Mutations in an antibody Fv directed at a cyanobacterial DUF2288 protein

The surface that the antibody covers on its target, a DUF2288 domain-containing protein from Cyanobacteriota, spans helices, strands and loops, with a hydrophobic patch bordered by polar and charged side chains. All structures here are modeled, so every effect on binding is a prediction rather than a measurement.

Target sequence: MGNIHEQLLEELAEVEWSDLIPHAQRDALIVVSDSLNLIEVAEAIAGDRVAQVQNWIGEKLLEKPTQEQLSDWNSHPDNLFNTLIVQPFVLIQAVV

Starting Fv: VH: EVQLVQSGAEVKKPGASVKVSCKASGYSLFLYHMHWVRQAPGQGLEWIGGIELLFGQIVYRRKFQGRVTMTADTSTSTVYMELSSLRSEDTAVYYCARGDNEEPQDVWGQGTLVTVSS VL: DVQVTQSPSSLSASVGDRVTITCRSSQSIKSIFIINRLSWYLHKPGKAPQLLIYEASNLASGVPDRFSGSGSGTDFTLTISSLQPEDFATYYCMQSRSSRYTFGQGTKVEIK

The two are predicted to dock like this:
Amino acid sequence: MGNIHEQLLEELAEVEWSDLIPHAQRDALIVVSDSLNLIEVAEAIAGDRVAQVQNWIGEKLLEKPTQEQLSDWNSHPDNLFNTLIVQPFVLIQAVV
Amino acid sequence: EVQLVQSGAEVKKPGASVKVSCKASGYSLFLYHMHWVRQAPGQGLEWIGGIELLFGQIVYRRKFQGRVTMTADTSTSTVYMELSSLRSEDTAVYYCARGDNEEPQDVWGQGTLVTVSS
Amino acid sequence: DVQVTQSPSSLSASVGDRVTITCRSSQSIKSIFIINRLSWYLHKPGKAPQLLIYEASNLASGVPDRFSGSGSGTDFTLTISSLQPEDFATYYCMQSRSSRYTFGQGTKVEIK
């Protein structure tokens, strides 16, 4: 296996909301704050760094999508997100 | 290999409590859901409740609300279900089952027989 | 709570028979978009239940392709195309659309 960081860089993708809708329906999305590095978050989750991930959740830097967010994104299905899959979750971060 | 191994059979008197453990191996407990399901003699499967560990969300079936507590210890990869105020109708085999939002219970423990008798 | 009801409660069949079991939900179990949160399980005495089908029609890993699921909204079907000796068991549907999951009452498939 290669370096996890390099694997995540290769898997990082820019994805339209329309392609993320099935993951939203499964409640599998994690919204990552723009203050965090998506690769770093993915590494922490994949590496089972429970305390670090729980701290980010407690600070609301990692959240499930809100109904307001889902409603907004459904109205703009071509919105782009940086996306990483860390099974069983899909991490998303809005493209600015 | 993903495995769920439960604690051994229990015999309890009415009014007591029972705590069943479920030790997970072969995957990250933190990233998945854990559910508890029971089957009383001659009855069907009955969902008791579940815990989503990443965000710490817990839901119980209404009929067990107030009598059941589910907890997890990620450092030992173990989930617990405690059922209090036991009655004879709580006699059943209790299963833990792993899942996610796609596959609700894809891996099951071996079951734990709880017998409630005077 | 969402109720799911199976039909029939039991049936007798022979090896090689095609078996159909239905599950009806009291409310639609399709999510906001298109996902039907319904699964099917096989259960034999003394063994743990086994997932057969998830999201109404997806075959779980390691499950033979004689098993299939169909349906949408409120009406769902499990089909066994050619019953094998190991398929004599009790079958359960389960809804997972609401936060409180509900099993059907079960369908016992017995040898004729």

Antibody residues are marked HC (heavy chain) or LC (light chain) and numbered sequentially along each chain. At the start, HC Leu31 rests on target Ile45 and Phe89, HC Leu54 on target Ile57 and Phe89, and HC Phe55 on target Ile30, Ile57 and the loop from Leu62 to Lys64. HC Phe30 lies against a target helix, while HC Tyr32 and Asp100 meet target Pro88. Hydrogen bonds join HC Ser28 to target Asp48 and HC Asn101 to the backbone of target Arg26 and Asp27. Salt bridges link HC Glu52 to target Lys64 and LC Glu55 to target Arg26. Each design is built from and compared with the parent sequence, the best one so far.

Design 1 combines HC L31I, Y32F, E52D and N101S and is predicted to destabilize the complex. It yields no reliable binding geometry, so its contacts are unknown. The mutations are conservative, but the shorter aspartate may struggle to reach target Lys64, and serine may fall short of the backbone of target Arg26 and Asp27. No single mutation can be blamed.

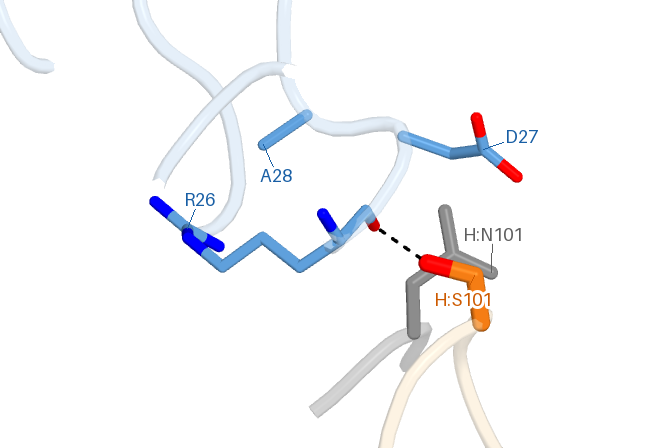
HC N101S is shown beside target Arg26, Asp27 and Ala28, with the old side chain in gray, the new one in orange and target residues in blue. Each close-up shows one of several predicted models, with close polar atoms joined by dashes; some don't hold up in repeat predictions, and the text doesn't count them.

Design 2 pairs HC N101E with LC S31L, for a predicted loss of affinity. The antibody again cannot be placed with confidence. In the parent sequence, LC Ser31 only grazes target Gln25, whereas HC Asn101 sits against target Asp27. A glutamate there could repel the aspartate, although this pair cannot separate that effect from the leucine's.

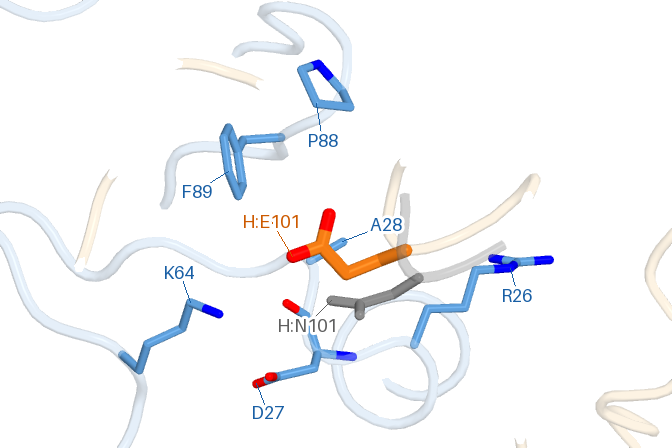
HC N101E is shown with target Arg26, Asp27, Ala28 and Lys64.

Design 3 carries HC H33L and E103I with LC I32L and S98G, and is expected to enhance affinity. None of the new side chains contacts the target consistently, and of the old ones only LC Ile32 brushes it, at Gln25. Elsewhere, LC Ile35 gains a backbone hydrogen bond to target Gln25, LC Arg37 comes near the like-charged target Arg26, and HC Glu52 loses its salt bridge. These mixed changes do not explain the gain, which may arise indirectly through the shape of the antibody loops. All four mutations enter the parent sequence.

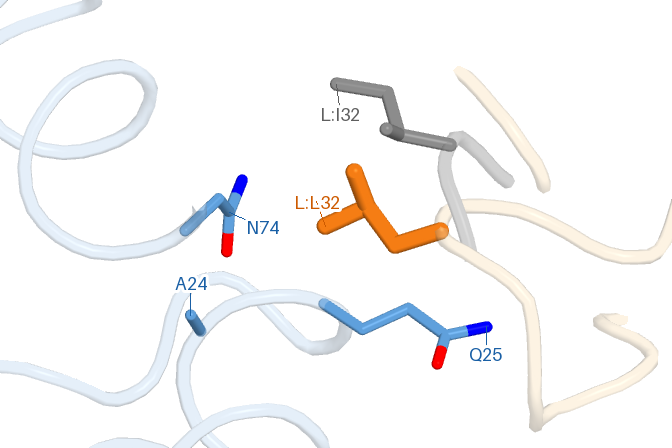
LC I32L is shown with target Ala24, Gln25 and Asn74.

Design 4, with HC L31E and D100N plus LC L32V and I35Y, gives a large predicted loss. No dependable model of the complex emerges. HC Leu31 normally faces the hydrophobic patch, where burying a carboxylate would probably be costly. The mutations also alter HC Asp100, which contacts target Pro88, and LC Ile35, which contacts target Pro22 and Gln25, so the cause may be shared.

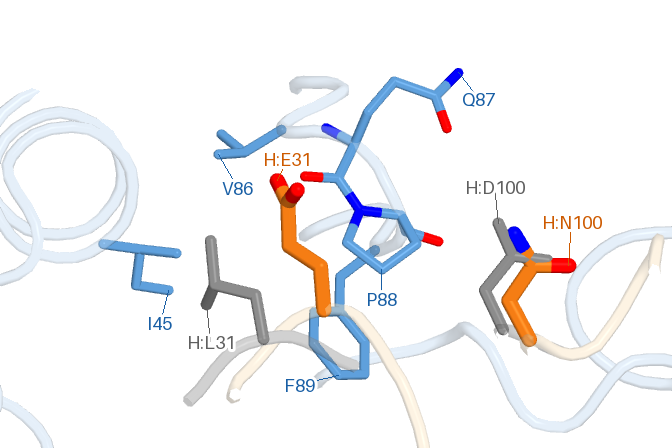
HC L31E and D100N are overlaid on the parent's pose near target Ile45, Pro88 and Phe89.

Design 5 introduces HC D100S and E102K with LC S31Y and I35L, and is expected to reduce affinity sharply. Its binding mode is unresolved. HC Glu102 lies against target Arg26 in the parent sequence, so a lysine could bring two positive charges together. Disturbed packing at target Pro88 or Gln25 may also contribute.

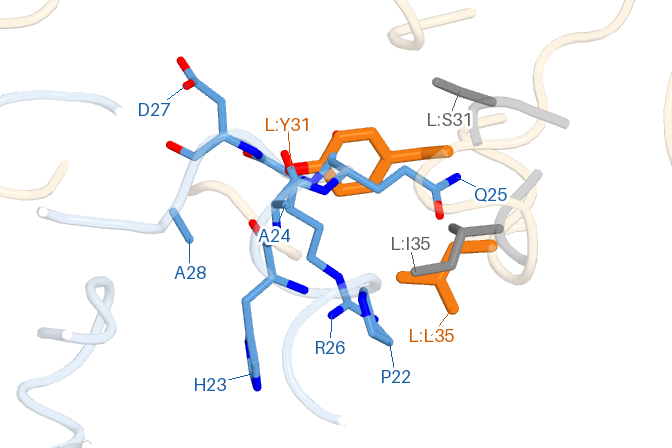
LC I35L and S31Y are overlaid on the parent's pose along target Pro22 to Ala28.

In design 6, LC I34Y and I35N are predicted to destabilize the complex. LC Tyr34 settles against target Gln25 and Asp27, where the isoleucine made only a glancing contact with Gln25, and LC Phe33 reaches target Leu70. However, LC Asn35 scarcely meets target Gln25, giving up the isoleucine's packing on target Pro22 and Gln25 and its backbone hydrogen bond. HC Phe30 also loses target Gln54, and HC Asn101 stops packing against target Arg26. The new aromatic contacts apparently fail to offset these losses.

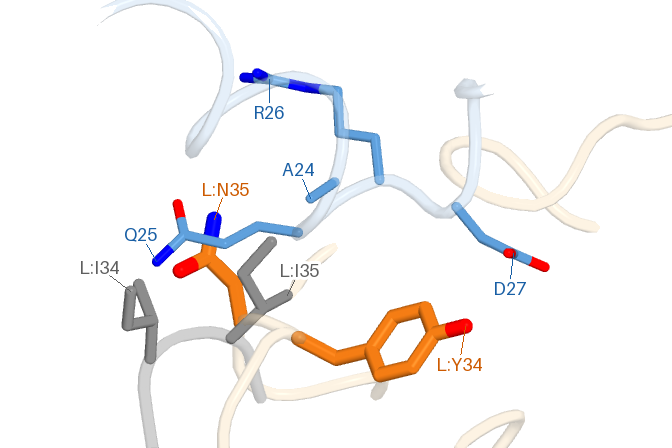
LC I35N and I34Y are shown near target Gln25, Arg26 and Asp27, with the parent overlaid on the new pose.

Design 7 makes the single mutation HC L54F and is predicted to stabilize the complex. The phenylalanine keeps the leucine's contacts with target Ile57 and Phe89 and extends to target Ile30, Ile45 and Val53. These nonpolar residues come from both helices and strands, and the larger ring probably fills the space between them more completely. HC Phe54 is carried forward.

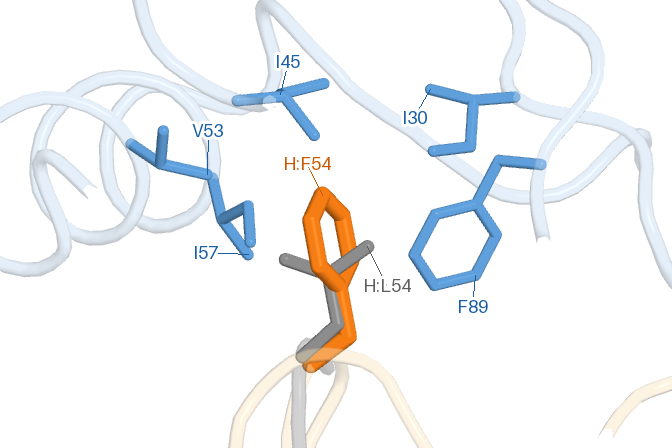
HC L54F is shown among target Ile30, Ile45, Val53, Ile57 and Phe89.

Design 8 brings together HC L31D, F54L and D100S and LC I35L, with a large predicted loss. Its pose is too uncertain to interpret. The design removes the newly added ring and puts a charge where HC Leu31 meets target Phe89. Both changes plausibly weaken hydrophobic packing, though neither is isolated from the other mutations.

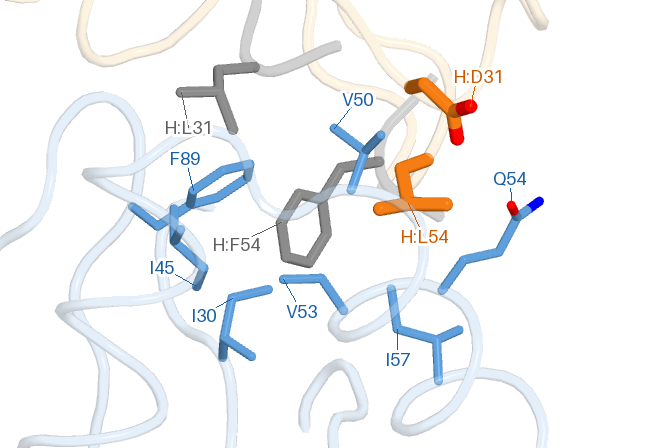
HC F54L and L31D are shown with target Ile30, Ile45, Ile57 and Phe89.

With HC F30M and Q57W, design 9 is predicted to destabilize the complex severely. No trustworthy pose is available. In the parent sequence, HC Phe30 covers target Val50, Val53 and Gln54, and HC Gln57 hydrogen bonds to target Lys64. A flexible methionine may cover that helix less well, and tryptophan lacks the amide oxygen that can accept a bond from lysine. Either or both could be responsible.

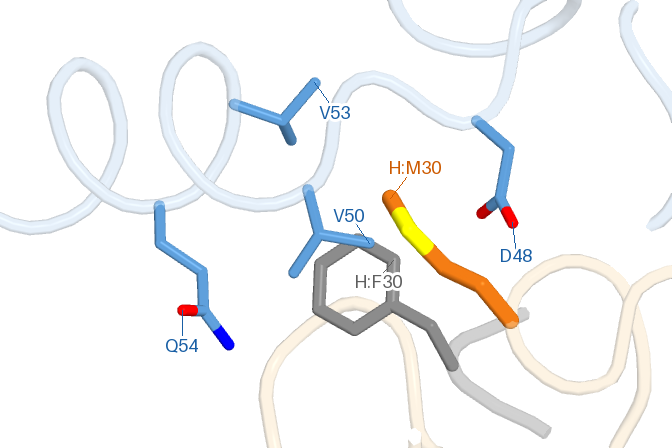
HC F30M is shown beside target Asp48, Val50, Val53 and Gln54.

Design 10 contains only HC L31F, which is expected to reduce affinity. The leucine touches target Phe89 in the current parent model, while the phenylalanine also reaches target Ile45, Asp48 and Val50, and HC Gln57 adds packing against target Lys64. The contacts therefore do not account for the loss. The ring may crowd the site or shield target Asp48 from water, so wider contact need not mean a better fit.

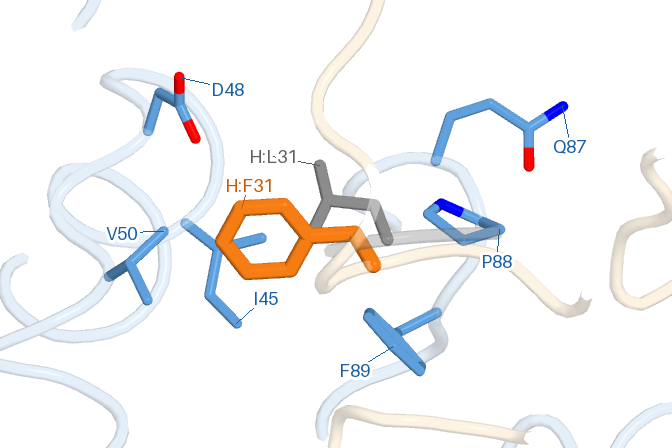
HC L31F is shown with target Ile45, Asp48, Val50 and Phe89.

Design 11 takes HC N101E on its own, and the result is a large predicted loss. The asparagine nestles against target Arg26, Asp27 and Ala28, but the glutamate retains only Asp27, placing like charges side by side. Around it, the salt bridge to target Arg26 passes from LC Glu55 to HC Glu102, HC Gln57 loses its bond to target Lys64, and HC Asp100 leaves target Pro88. Repulsion probably unsettles this polar region, and new contacts by HC Leu31 and LC Arg37 do not appear to compensate.

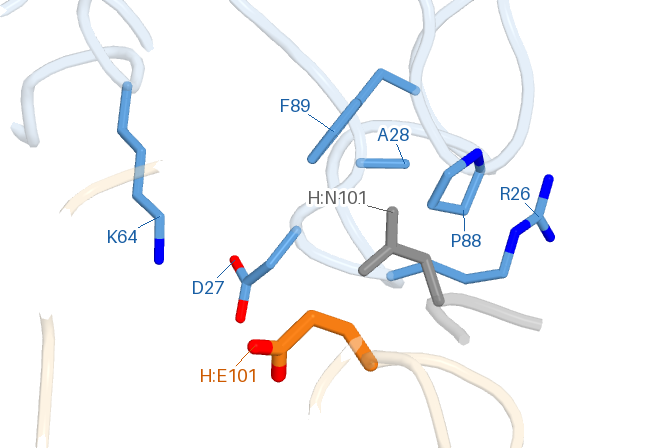
HC N101E is shown near target Arg26, Asp27, Ala28 and Pro88.

In design 12, HC F55T is expected to reduce affinity greatly. The phenylalanine spans target Ile30, Ile57, Leu62, Glu63 and Lys64, whereas threonine reaches only Lys64. HC Glu52 regains its salt bridge to that lysine but also approaches target Asp27, and HC Gln57 loses its hydrogen bond. The likeliest cause is that a small polar side chain leaves this side of the hydrophobic patch uncovered.

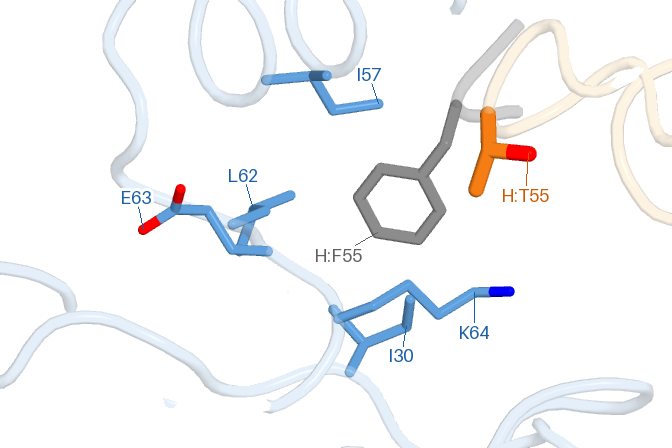
HC F55T is shown with target Ile30, Ile57, Leu62, Glu63 and Lys64.

Design 13 pairs HC E102Y with LC F33Y, for a predicted gain in affinity. HC Tyr102 keeps the glutamate's contact with target Arg26, adds packing against target His23 and Ala28, and hydrogen bonds to the histidine. LC Tyr33 keeps the phenylalanine's contact with target Gln25 and extends to target Ile21 and Asn74, making a backbone hydrogen bond with the glutamine and a hydrogen bond with the asparagine. Tyrosine seems to suit this partly polar surface by offering both a ring and a hydroxyl. The separate contributions are unknown, and both mutations join the parent sequence.

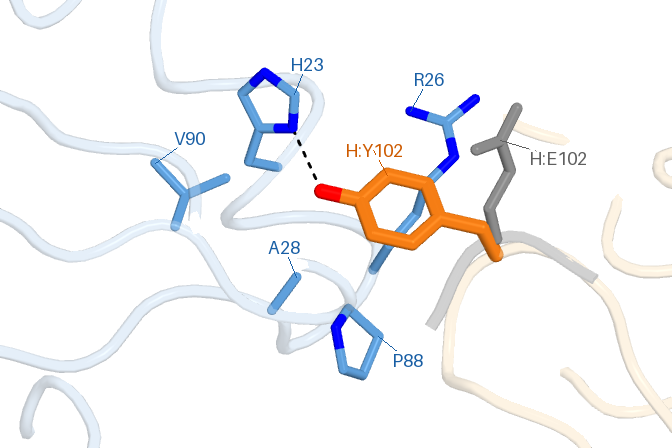
HC E102Y is shown beside target His23, Arg26 and Ala28.

Design 14 combines HC L31D and F54I with LC I34S and R37M, and is predicted to destabilize the complex strongly. Its contacts cannot be assigned reliably. The methionine removes a positive charge near target Arg26, but any benefit is outweighed, perhaps by an aspartate facing target Ile45 and Phe89 and by the loss of the HC Phe54 ring.

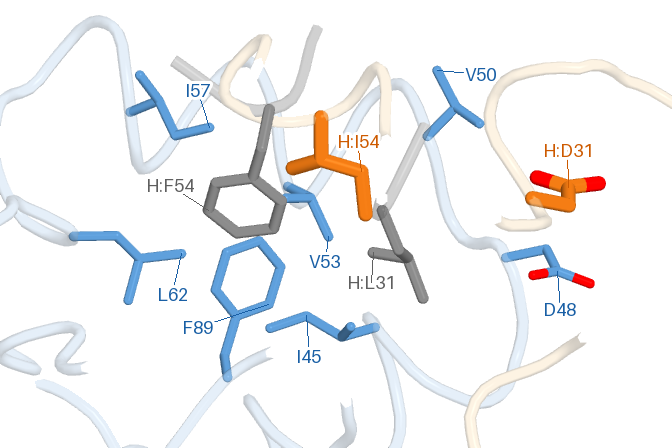
HC F54I and L31D are shown with target Ile45, Val53, Ile57 and Phe89.

Design 15 makes the reversion HC F54L alone and gives a predicted loss. Leucine holds target Ile57 and Phe89 but no longer reaches target Ile30, Ile45 or Val53, while HC Phe55 picks up target Leu62. This mirrors design 7 and supports the inference that the ring fills the site better.

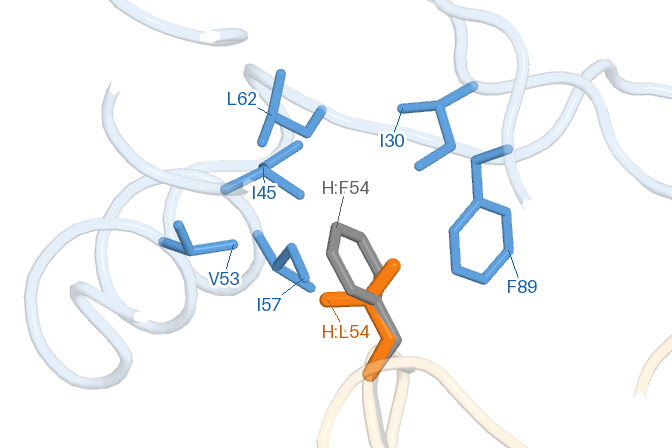
HC F54L is shown among target Ile30, Ile45, Val53, Ile57, Leu62 and Phe89.

Design 16, carrying HC L31D and F54M with LC Y33F and R37F, is expected to reduce affinity markedly. The model settles on no convincing pose. The mutations remove the HC Phe54 ring and the LC Tyr33 hydroxyl that probably bonds to target Asn74, and again put an acid at HC position 31. Every design with an acid there fares much worse than its parent, but always alongside other mutations.

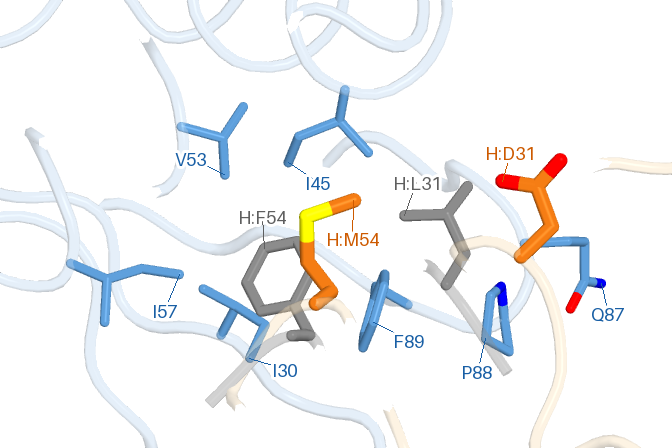
HC F54M and L31D are shown with target Ile30, Ile45, Val53, Ile57 and Phe89.

The best sequence overall is design 13, which differs from the start by HC H33L, L54F, E102Y and E103I and LC I32L, F33Y and S98G. It shows a large predicted gain over the starting Fv, with moderate confidence in its modeled interface.

Final Fv: VH: EVQLVQSGAEVKKPGASVKVSCKASGYSLFLYLMHWVRQAPGQGLEWIGGIELFFGQIVYRRKFQGRVTMTADTSTSTVYMELSSLRSEDTAVYYCARGDNYIPQDVWGQGTLVTVSS VL: DVQVTQSPSSLSASVGDRVTITCRSSQSIKSLYIINRLSWYLHKPGKAPQLLIYEASNLASGVPDRFSGSGSGTDFTLTISSLQPEDFATYYCMQSRGSRYTFGQGTKVEIK

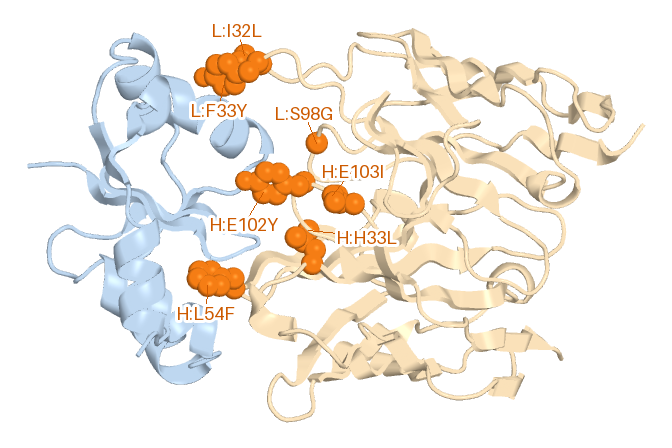
The whole final complex is shown with the target in pale blue, the antibody in pale orange and the side chains that differ from the start as orange spheres.

The predictions favor a binder that covers the target's hydrophobic patch around Ile30, Ile45, Val53, Ile57 and Phe89 with well-fitted nonpolar side chains. Single mutations support phenylalanine at HC positions 54 and 55 and leucine over phenylalanine at HC position 31, while the support for HC Phe30 is less direct. Along target Ile21 to Ala28, they favor neutral hydrogen-bonding side chains: asparagine at HC position 101 and, as a pair, tyrosines at HC position 102 and LC position 33. The best model also retains LC Ile35 against target Gln25 and the salt bridge from LC Glu55 to target Arg26. The changes to avoid are smaller side chains at HC positions 54 and 55, a negative charge at HC position 101 beside target Asp27, and extra bulk or, probably, an acid at HC position 31.